# A nanobody against the association domain of a bacterial protein

One leucine stood out at this site. It sat in a loop of the target, beside a helical surface, and the starting nanobody met it with side chains from both CDR1 and CDR2. The target was a calcium/calmodulin-dependent protein kinase II association-domain-containing protein from a Rhodospirillaceae bacterium, possibly just one domain of it.

Here is the target sequence: MKAVEFAANWVGVVNKKSVTQILGLYSESATLLPTFSAVPAKGHNQIETYFRKLLSRDAVAVELDDGSVSVDDISANIRATYGTYTFLYSEQGVQKSFPARFTFVLDTDKLAPIIHHHSSLIPPSP

And here is the starting nanobody: QVQLVESGGALVQPGGSLRLSCAASGFTSEIHISRWYRQAPGKEREWVAGMNRIINSISYEDSVKGRFTISRDDARNTVYLQMNSLKPEDTAVYYCNVLSEREYWGQGTQVTVSS

Structure prediction before any mutation:
Amino acid sequence: MKAVEFAANWVGVVNKKSVTQILGLYSESATLLPTFSAVPAKGHNQIETYFRKLLSRDAVAVELDDGSVSVDDISANIRATYGTYTFLYSEQGVQKSFPARFTFVLDTDKLAPIIHHHSSLIPPSP
Amino acid sequence: QVQLVESGGALVQPGGSLRLSCAASGFTSEIHISRWYRQAPGKEREWVAGMNRIINSISYEDSVKGRFTISRDDARNTVYLQMNSLKPEDTAVYYCNVLSEREYWGQGTQVTVSS
């Protein structure tokens, strides 16, 4: 899989709502700085806890911003893949949307290539 | 009952080839990731090769790249490791590992590469 295609694949996997498949993308020592928590999640146990909470939300989905994805070649096996996506979920029957910026640091020599994932809300215009 | 059964381990001469099989039975959930590990006497278990079907990727440990090939037969629910150009340092017990609804291990098959 090409690094430029990874974000779309990740979005598709999250929308399947299988925590097991999501964890299959993260290395066992990966760090996640997640969109909806102030606390980093380190390793599979903490990443699992975060995603189970995220996926328990009503009508949760993620949409990739088509054309936003860029890739930096950091080294022979390390890629930084970044762009924007939008989280969607409902609260009390009202759908809310949360645009976010992401960076995946991928080790292409690993079966589960995410070694670091940063995701943060896009600030409103000043 | 979920089972993983490795087979195909043997004694071979340096430069020889073997194909290991890992037959999976009793799985009710899809196998997402398949891996081969090996453990040489007195050493820690090390990862050798893997196949991640979630992202359609295959990866190998550096010392086996170009010599070993992981593959899968979906009809037989079996993962293979084709090992070519075998070296004495490839001598180990080889273990199959899969991720389905959780992680499962096989019991291992012995590969010995010796003159």
């Amino acid at each position: 899989m090409k690094a430029v295609e990874f974000a779309a694949n990740w979005v598709g996997v999250v929308n399947k709502k299988s925590v097991t498949q999501i964890l299959g993308l993260y290395s066992e020592s990966a760090t996640l700085l997640p969109t909806f928590s102030a606390v980093p999640a380190k390793g599979h146990n903490q990443i699992e806890t975060y995603f189970r909470k995220l996926l328990s939300r009503d009508a949760v989905a993620v949409e990739l911003d088509d054309g936003s994805v860029s890739v930096d070649d950091i080294s022979a096996n390390i890629r930084a893949t970044y762009g924007t996506y939008t989280f969607l979920y409902s609260e009390q029957g009202v759908q809310k949307s949360f645009p976010a910026r992401f960076t995946f640091v991928l080790d292409t020599d690993k079966l589960a290539p995410i070694i670091h994932h940063h995701s943060s809300l896009i600030p409103p215009s000043p | 009952q979920v089972q993983l059964v490795e087979s195909g381990g043997a004694l071979v001469q340096p430069g020889g080839s073997l194909r290991l099989s890992c037959a999976a039975s009793g799985f009710t959930s899809e196998i997402h990731i398949s891996r081969w590990y090996r453990q040489a006497p007195g050493k820690e278990r090390e990862w050798v090769a893997g196949m991640n079907r979630i992202i359609n990727s295959i990866s190998y440990e550096d010392s086996v790249k170009g010599r070993f090939t992981i593959s899968r037969d979906d009809a037989r629910n079996t993962v293979y490791l084709q090992m070519n150009s075998l070296k004495p340092e490839d001598t180990a017990v080889y273990y199959c590992n899969v991720l389905s609804e959780r992680e499962y291990w096989g019991q291992g098959t012995q590969v010995t590469v010796s003159s």

That leucine was the target's L111. Numbering runs sequentially along each chain, without an antibody scheme. Every structure and every change in binding we will discuss was computed, and none was measured. Each variant carried one replacement in the nanobody and was compared with its parent, the best design up to that point.

## N52A

Think of N52A as a large downgrade to predicted binding. In the parent, N52 of CDR2 hydrogen-bonded to the backbone of the target's G24 and L111 and also rested against L111. With alanine there, no reliable complex could be modelled. The asparagine's amide probably tied the target's helix and loop to one point on the nanobody, which a methyl group could not do. We kept N52.

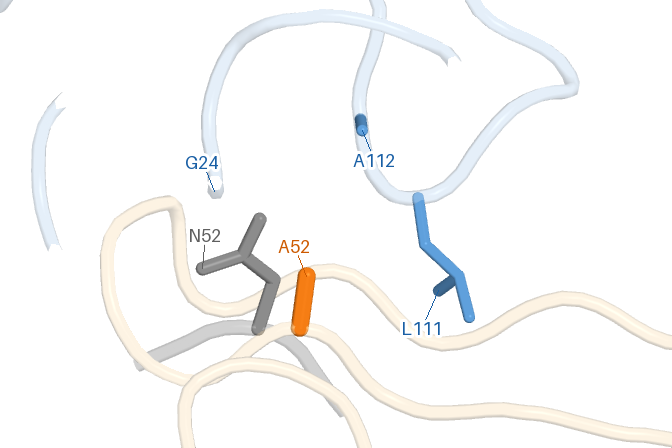
N52A near the target's G24, L111 and A112, with the old side chain in gray, the new one in orange and target residues in blue. Only one of the repeated predictions is pictured each time, with dashes for its possible hydrogen bonds; the discussion ignores those that don't recur across predictions.

## H32Q

The predicted affinity conferred by H32Q trailed far behind that of the parent. H32, in CDR1, had lain against the target's Q21, and the glutamine variant found no convincing placement. Glutamine can offer similar hydrogen bonds, but it is flexible and has no ring, so the flat face of histidine may have been what mattered. The parent stood.

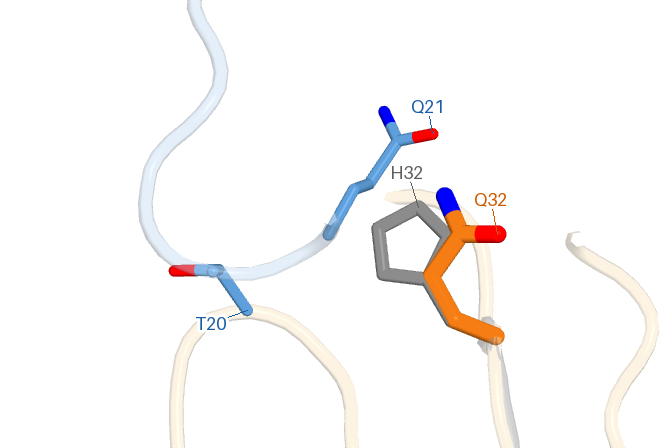
H32Q laid onto the parent's pose, with the target's T20 and Q21.

## L99V

The computed binding call for L99V was a loss. L99, in CDR3, had pressed against the target's T20, whereas valine only grazed it. The nanobody's H32 picked up a contact with T20, apparently without making up the difference. Valine was probably just too short, and leucine stayed.

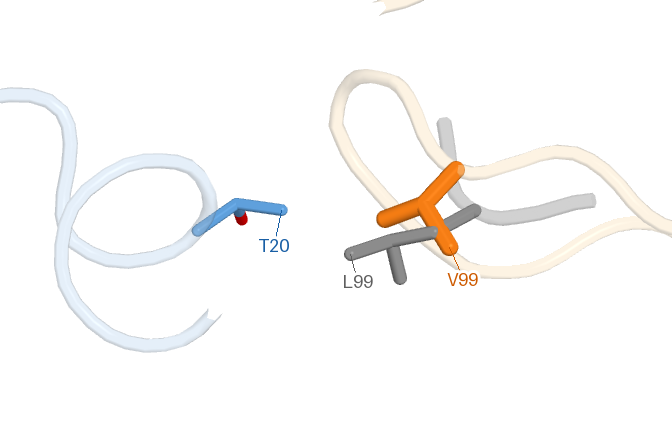
L99V beside the target's T20.

## H32F

Against the target, the H32F variant was predicted to perform better than the parent. Phenylalanine kept histidine's contact with the target's Q21, and over in CDR2, I55 gained one with the target's F6. Taken with the glutamine result, this suggested that position 32 benefited from an aromatic face and did not need polar atoms. H32F was carried forward.

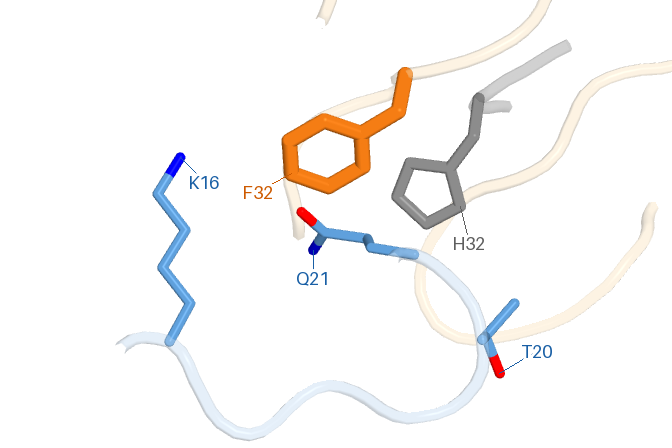
H32F with the target's K16, T20 and Q21.

## S59G

S59G came out weaker than the new parent in predicted binding. S59, in CDR2, had hydrogen-bonded to the backbone of the target's D109 and touched L111. Glycine lost that bond and hardly reached the leucine, and the nanobody's R35 lost its contact with L111 too. The small hydroxyl side chain seemed to help seat the target's loop, so we kept it.

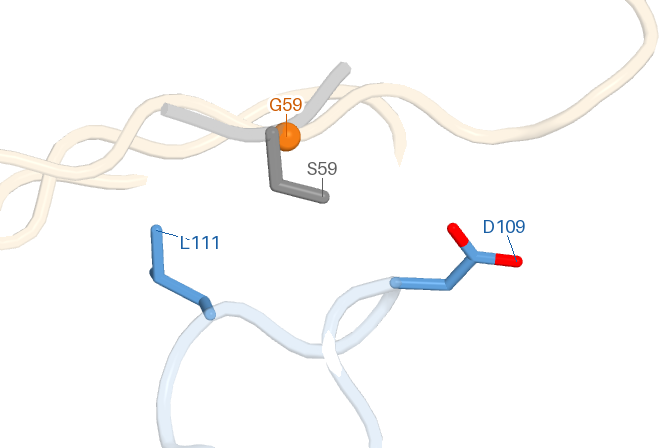
S59G next to the target's D109 and L111.

## E101I

Think of E101I as a steep downgrade to modelled binding. E101, in CDR3, had hydrogen-bonded to the target's T20 through its own backbone, and the variant gave no dependable pose. Isoleucine has the same backbone atoms, so the contacts alone did not explain this. Perhaps its branched, hydrophobic side chain disturbed the shape of CDR3. Glutamate remained.

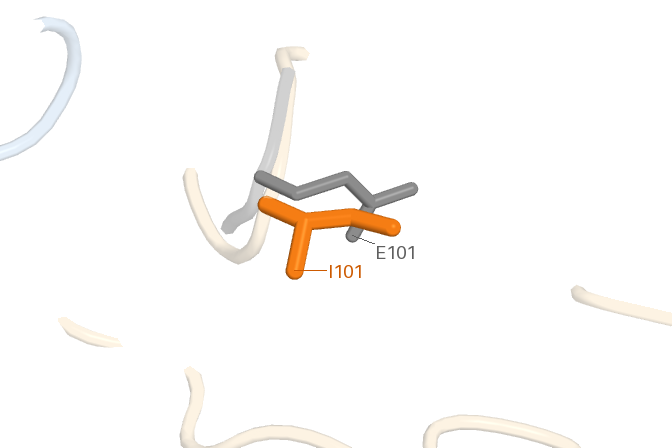
E101I laid onto the parent's pose, with no target residue near enough to draw.

## I54L

The predicted affinity conferred by I54L far exceeded that of the parent. Both side chains at this CDR2 position nestled against the target's V13, Q21 and L25. Elsewhere, the nanobody's N56 gained a backbone-to-backbone hydrogen bond with the target's M1, while I33 lost touch with the target's G24.

Why would an isomer matter so much? Leucine branches one carbon farther from the backbone, which may have fitted this largely hydrophobic patch better and let CDR2 settle. This variant became the parent.

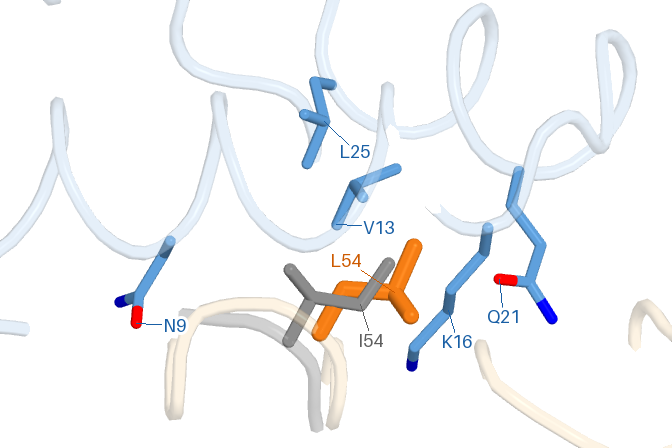
I54L among the target's N9, V13, K16, Q21 and L25.

## S57H

The computed binding call for S57H was a gain. Serine at this CDR2 position had only brushed the target's M1, K110 and L111. Histidine lay against M1, T108 and L111 and hydrogen-bonded to the backbone of T108 and K110. A ring with polar nitrogens plausibly suited a spot offering both nonpolar surface and exposed backbone.

Other contacts shifted too. The nanobody's I33 regained the target's G24, and S59 slipped off L111. In the framework, K65 formed a salt bridge with the target's D109, although D62 brought a like charge near that same aspartate. S57H was carried forward.

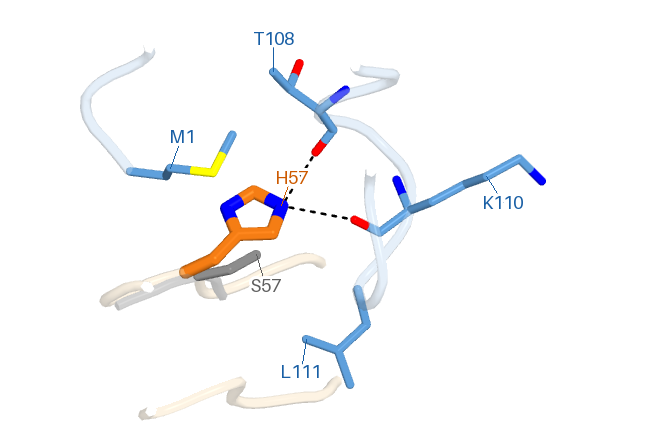
S57H with the target's M1, T108, K110 and L111.

## L54V

Against the target, the L54V variant was predicted to perform worse than the parent. Valine still met the target's V13 and L25 but no longer reached Q21, and the nanobody's E30 lost its hydrogen bond to Q21 as well. Like isoleucine, valine branches right next to the backbone, and it is shorter too. The patch seemed to favor both the shape and the reach of leucine, which stayed.

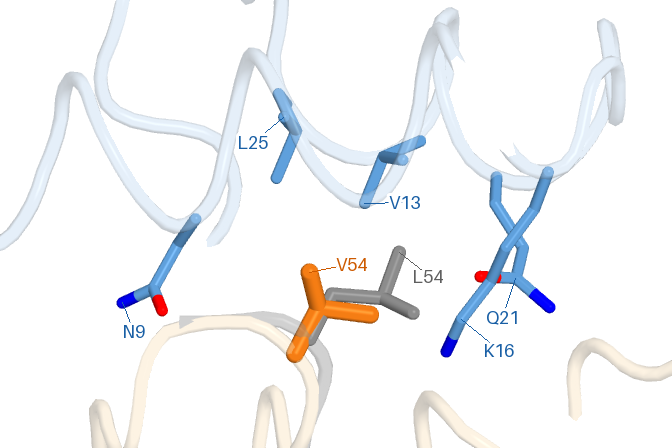
L54V among the target's N9, V13, K16, Q21 and L25.

## I55V

I55V and the parent came out about equivalent in predicted binding. I55, in CDR2, sat among the target's M1, F6, N9, L25 and P113. Valine gave up N9 but kept all the hydrophobic neighbors, which probably explained the tolerance. With no clear gain, isoleucine remained.

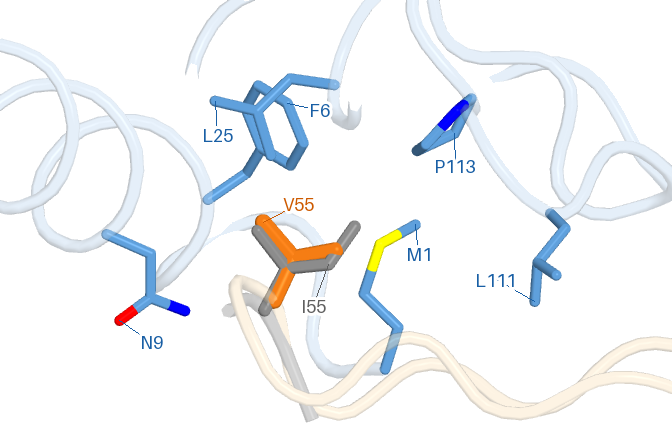
I55V surrounded by the target's M1, F6, N9, L25, L111 and P113.

## H57D

Think of H57D as a major downgrade to predicted binding. Aspartate touched the target's M1 and hydrogen-bonded to its backbone, but gave up histidine's hold on T108, K110 and L111. The losses spread: the nanobody's E30 lost its bond to the target's Q21, I55 left L25, and N56 lost its backbone bond to M1.

A carboxylate has no ring to pack and normally cannot donate a hydrogen bond. Its charge may also have been unwelcome near the target's D109. We kept histidine.

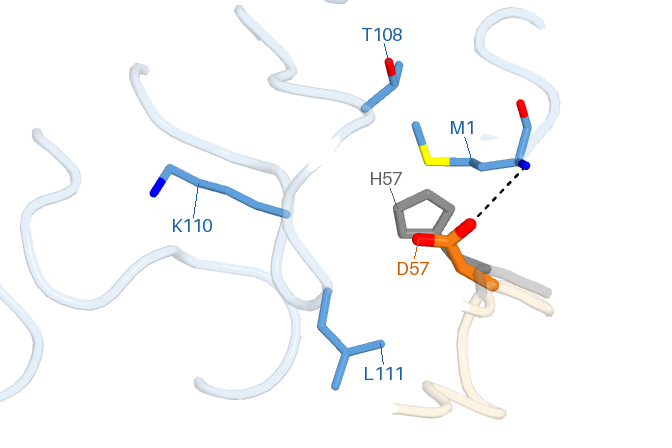
H57D with the target's M1, T108, K110 and L111.

## I55A

The expected affinity conferred by I55A fell far below that of the parent. Where isoleucine had filled the space among the target's M1, F6, N9, L25 and P113, alanine yielded no trustworthy complex. Valine had been enough, so this hydrophobic cluster apparently tolerated a little trimming but needed more than a methyl group. The parent was unchanged.

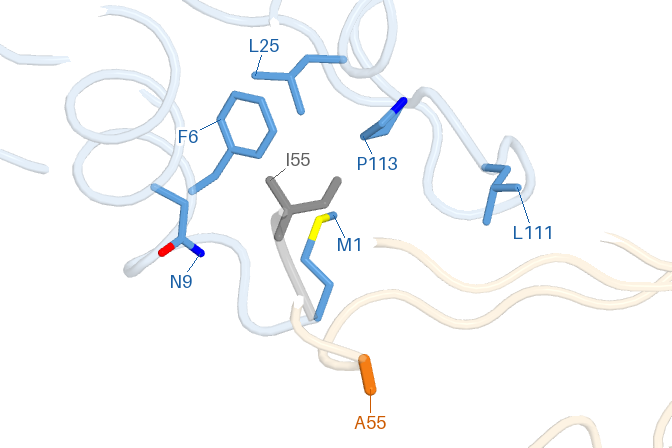
I55A laid onto the parent's pose, with the target's M1, F6, N9, L25, L111 and P113.

## S34Y

The computed binding call for S34Y was essentially no change. Serine and tyrosine at this CDR1 position both made only glancing contact with the target's L111. The neighboring I33 gained a contact with L111, while E30 lost its bond to the target's Q21. The added ring seemed to find little of the target to engage, and serine stayed.

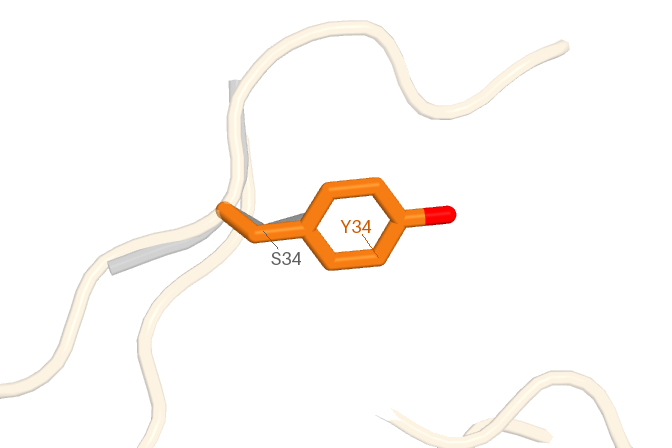
S34Y, with no target residue close enough to draw.

## M51W

Against the target, the M51W variant was predicted to perform on par with the parent. Tryptophan at this CDR2 position skimmed the target's L111 just as methionine had, although the nanobody's S59 recovered its contact with that leucine. The extra bulk probably lay mostly outside the interface. We did not carry it forward.

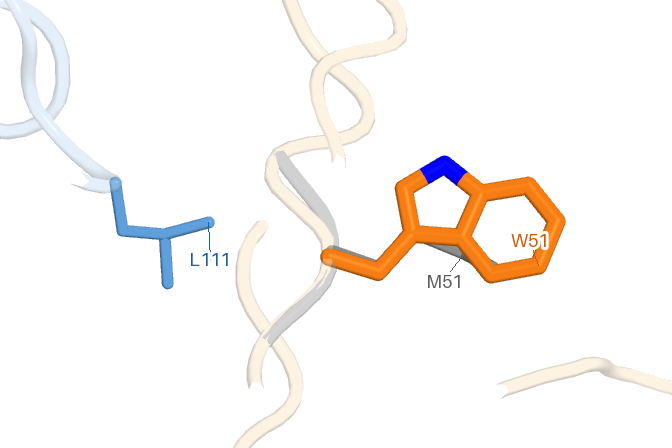
M51W near the target's L111.

## R35W

R35W came out weaker than the parent in modelled binding. Arginine and tryptophan at this CDR1 position both rested on the target's L111, and the variant added a contact between I33 and that leucine. However, the nanobody's E30 lost its bond to the target's Q21, and F32 lost its contact with T20. The rigid indole may have nudged CDR1 away from the helix in a way that flexible arginine did not. R35 was retained.

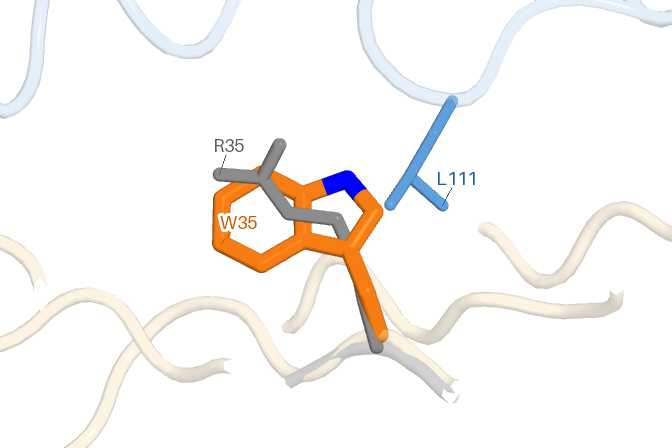
R35W against the target's L111.

## E101N

Think of E101N as a roughly neutral replacement for predicted binding. In this parent, E101 of CDR3 only just reached the target's T20, and asparagine did likewise. The nanobody's D62 was no longer close to the target's D109, but easing that like-charge pairing brought no evident benefit. Position 101 thus seemed not to need a negative charge. The isoleucine result might have reflected shape or polarity, though it came from a different parent. Glutamate stayed.

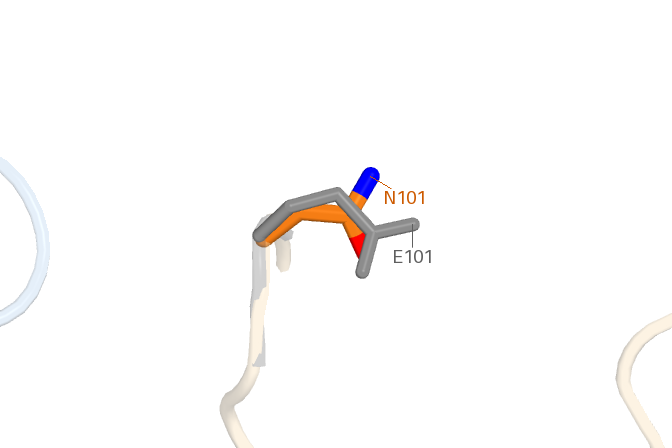
E101N, with no target residue within drawing range.

## What this target wants from a binder

The best design was H32F+I54L+S57H. It had a confidently modelled interface and was predicted to bind far better than the starting nanobody.

Here is its sequence: QVQLVESGGALVQPGGSLRLSCAASGFTSEIFISRWYRQAPGKEREWVAGMNRLINHISYEDSVKGRFTISRDDARNTVYLQMNSLKPEDTAVYYCNVLSEREYWGQGTQVTVSS

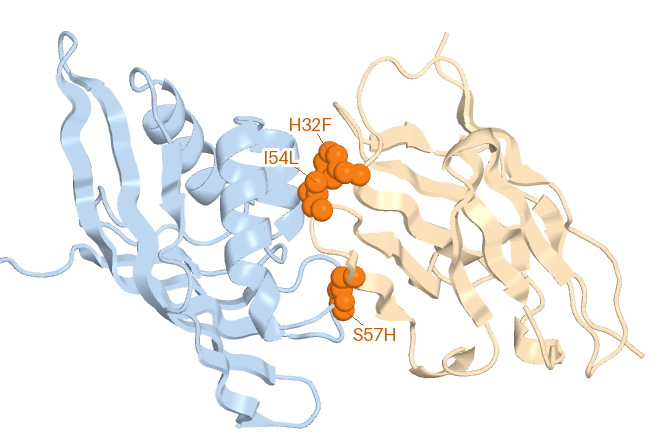
The whole final complex, with the target in pale blue, the nanobody in pale orange and the side chains that differ from the start as orange spheres.

In the predictions, CDR2 carried most of the interface. They favored leucine at 54 against the target's V13, Q21 and L25, and isoleucine or valine at 55 in the hydrophobic cluster of M1, F6, L25 and P113. Around those, they favored side chains that hydrogen-bond to the target's backbone: asparagine at 52 for G24 and L111, histidine at 57 for T108 and K110, and serine at 59 for D109.

Outside CDR2, the predictions favored phenylalanine at 32 over the target's T20 and Q21, leucine at 99 to reach T20, and arginine over tryptophan at 35 beside L111.

They argued against stripping 52, 55 or 59 down to alanine or glycine, shortening 54 or 99 to valine, and placing glutamine at 32, aspartate at 57 or isoleucine at 101. Large aromatics at 34 and 51 brought no predicted gain. What paid off in these models was a better fit at positions that already faced the target.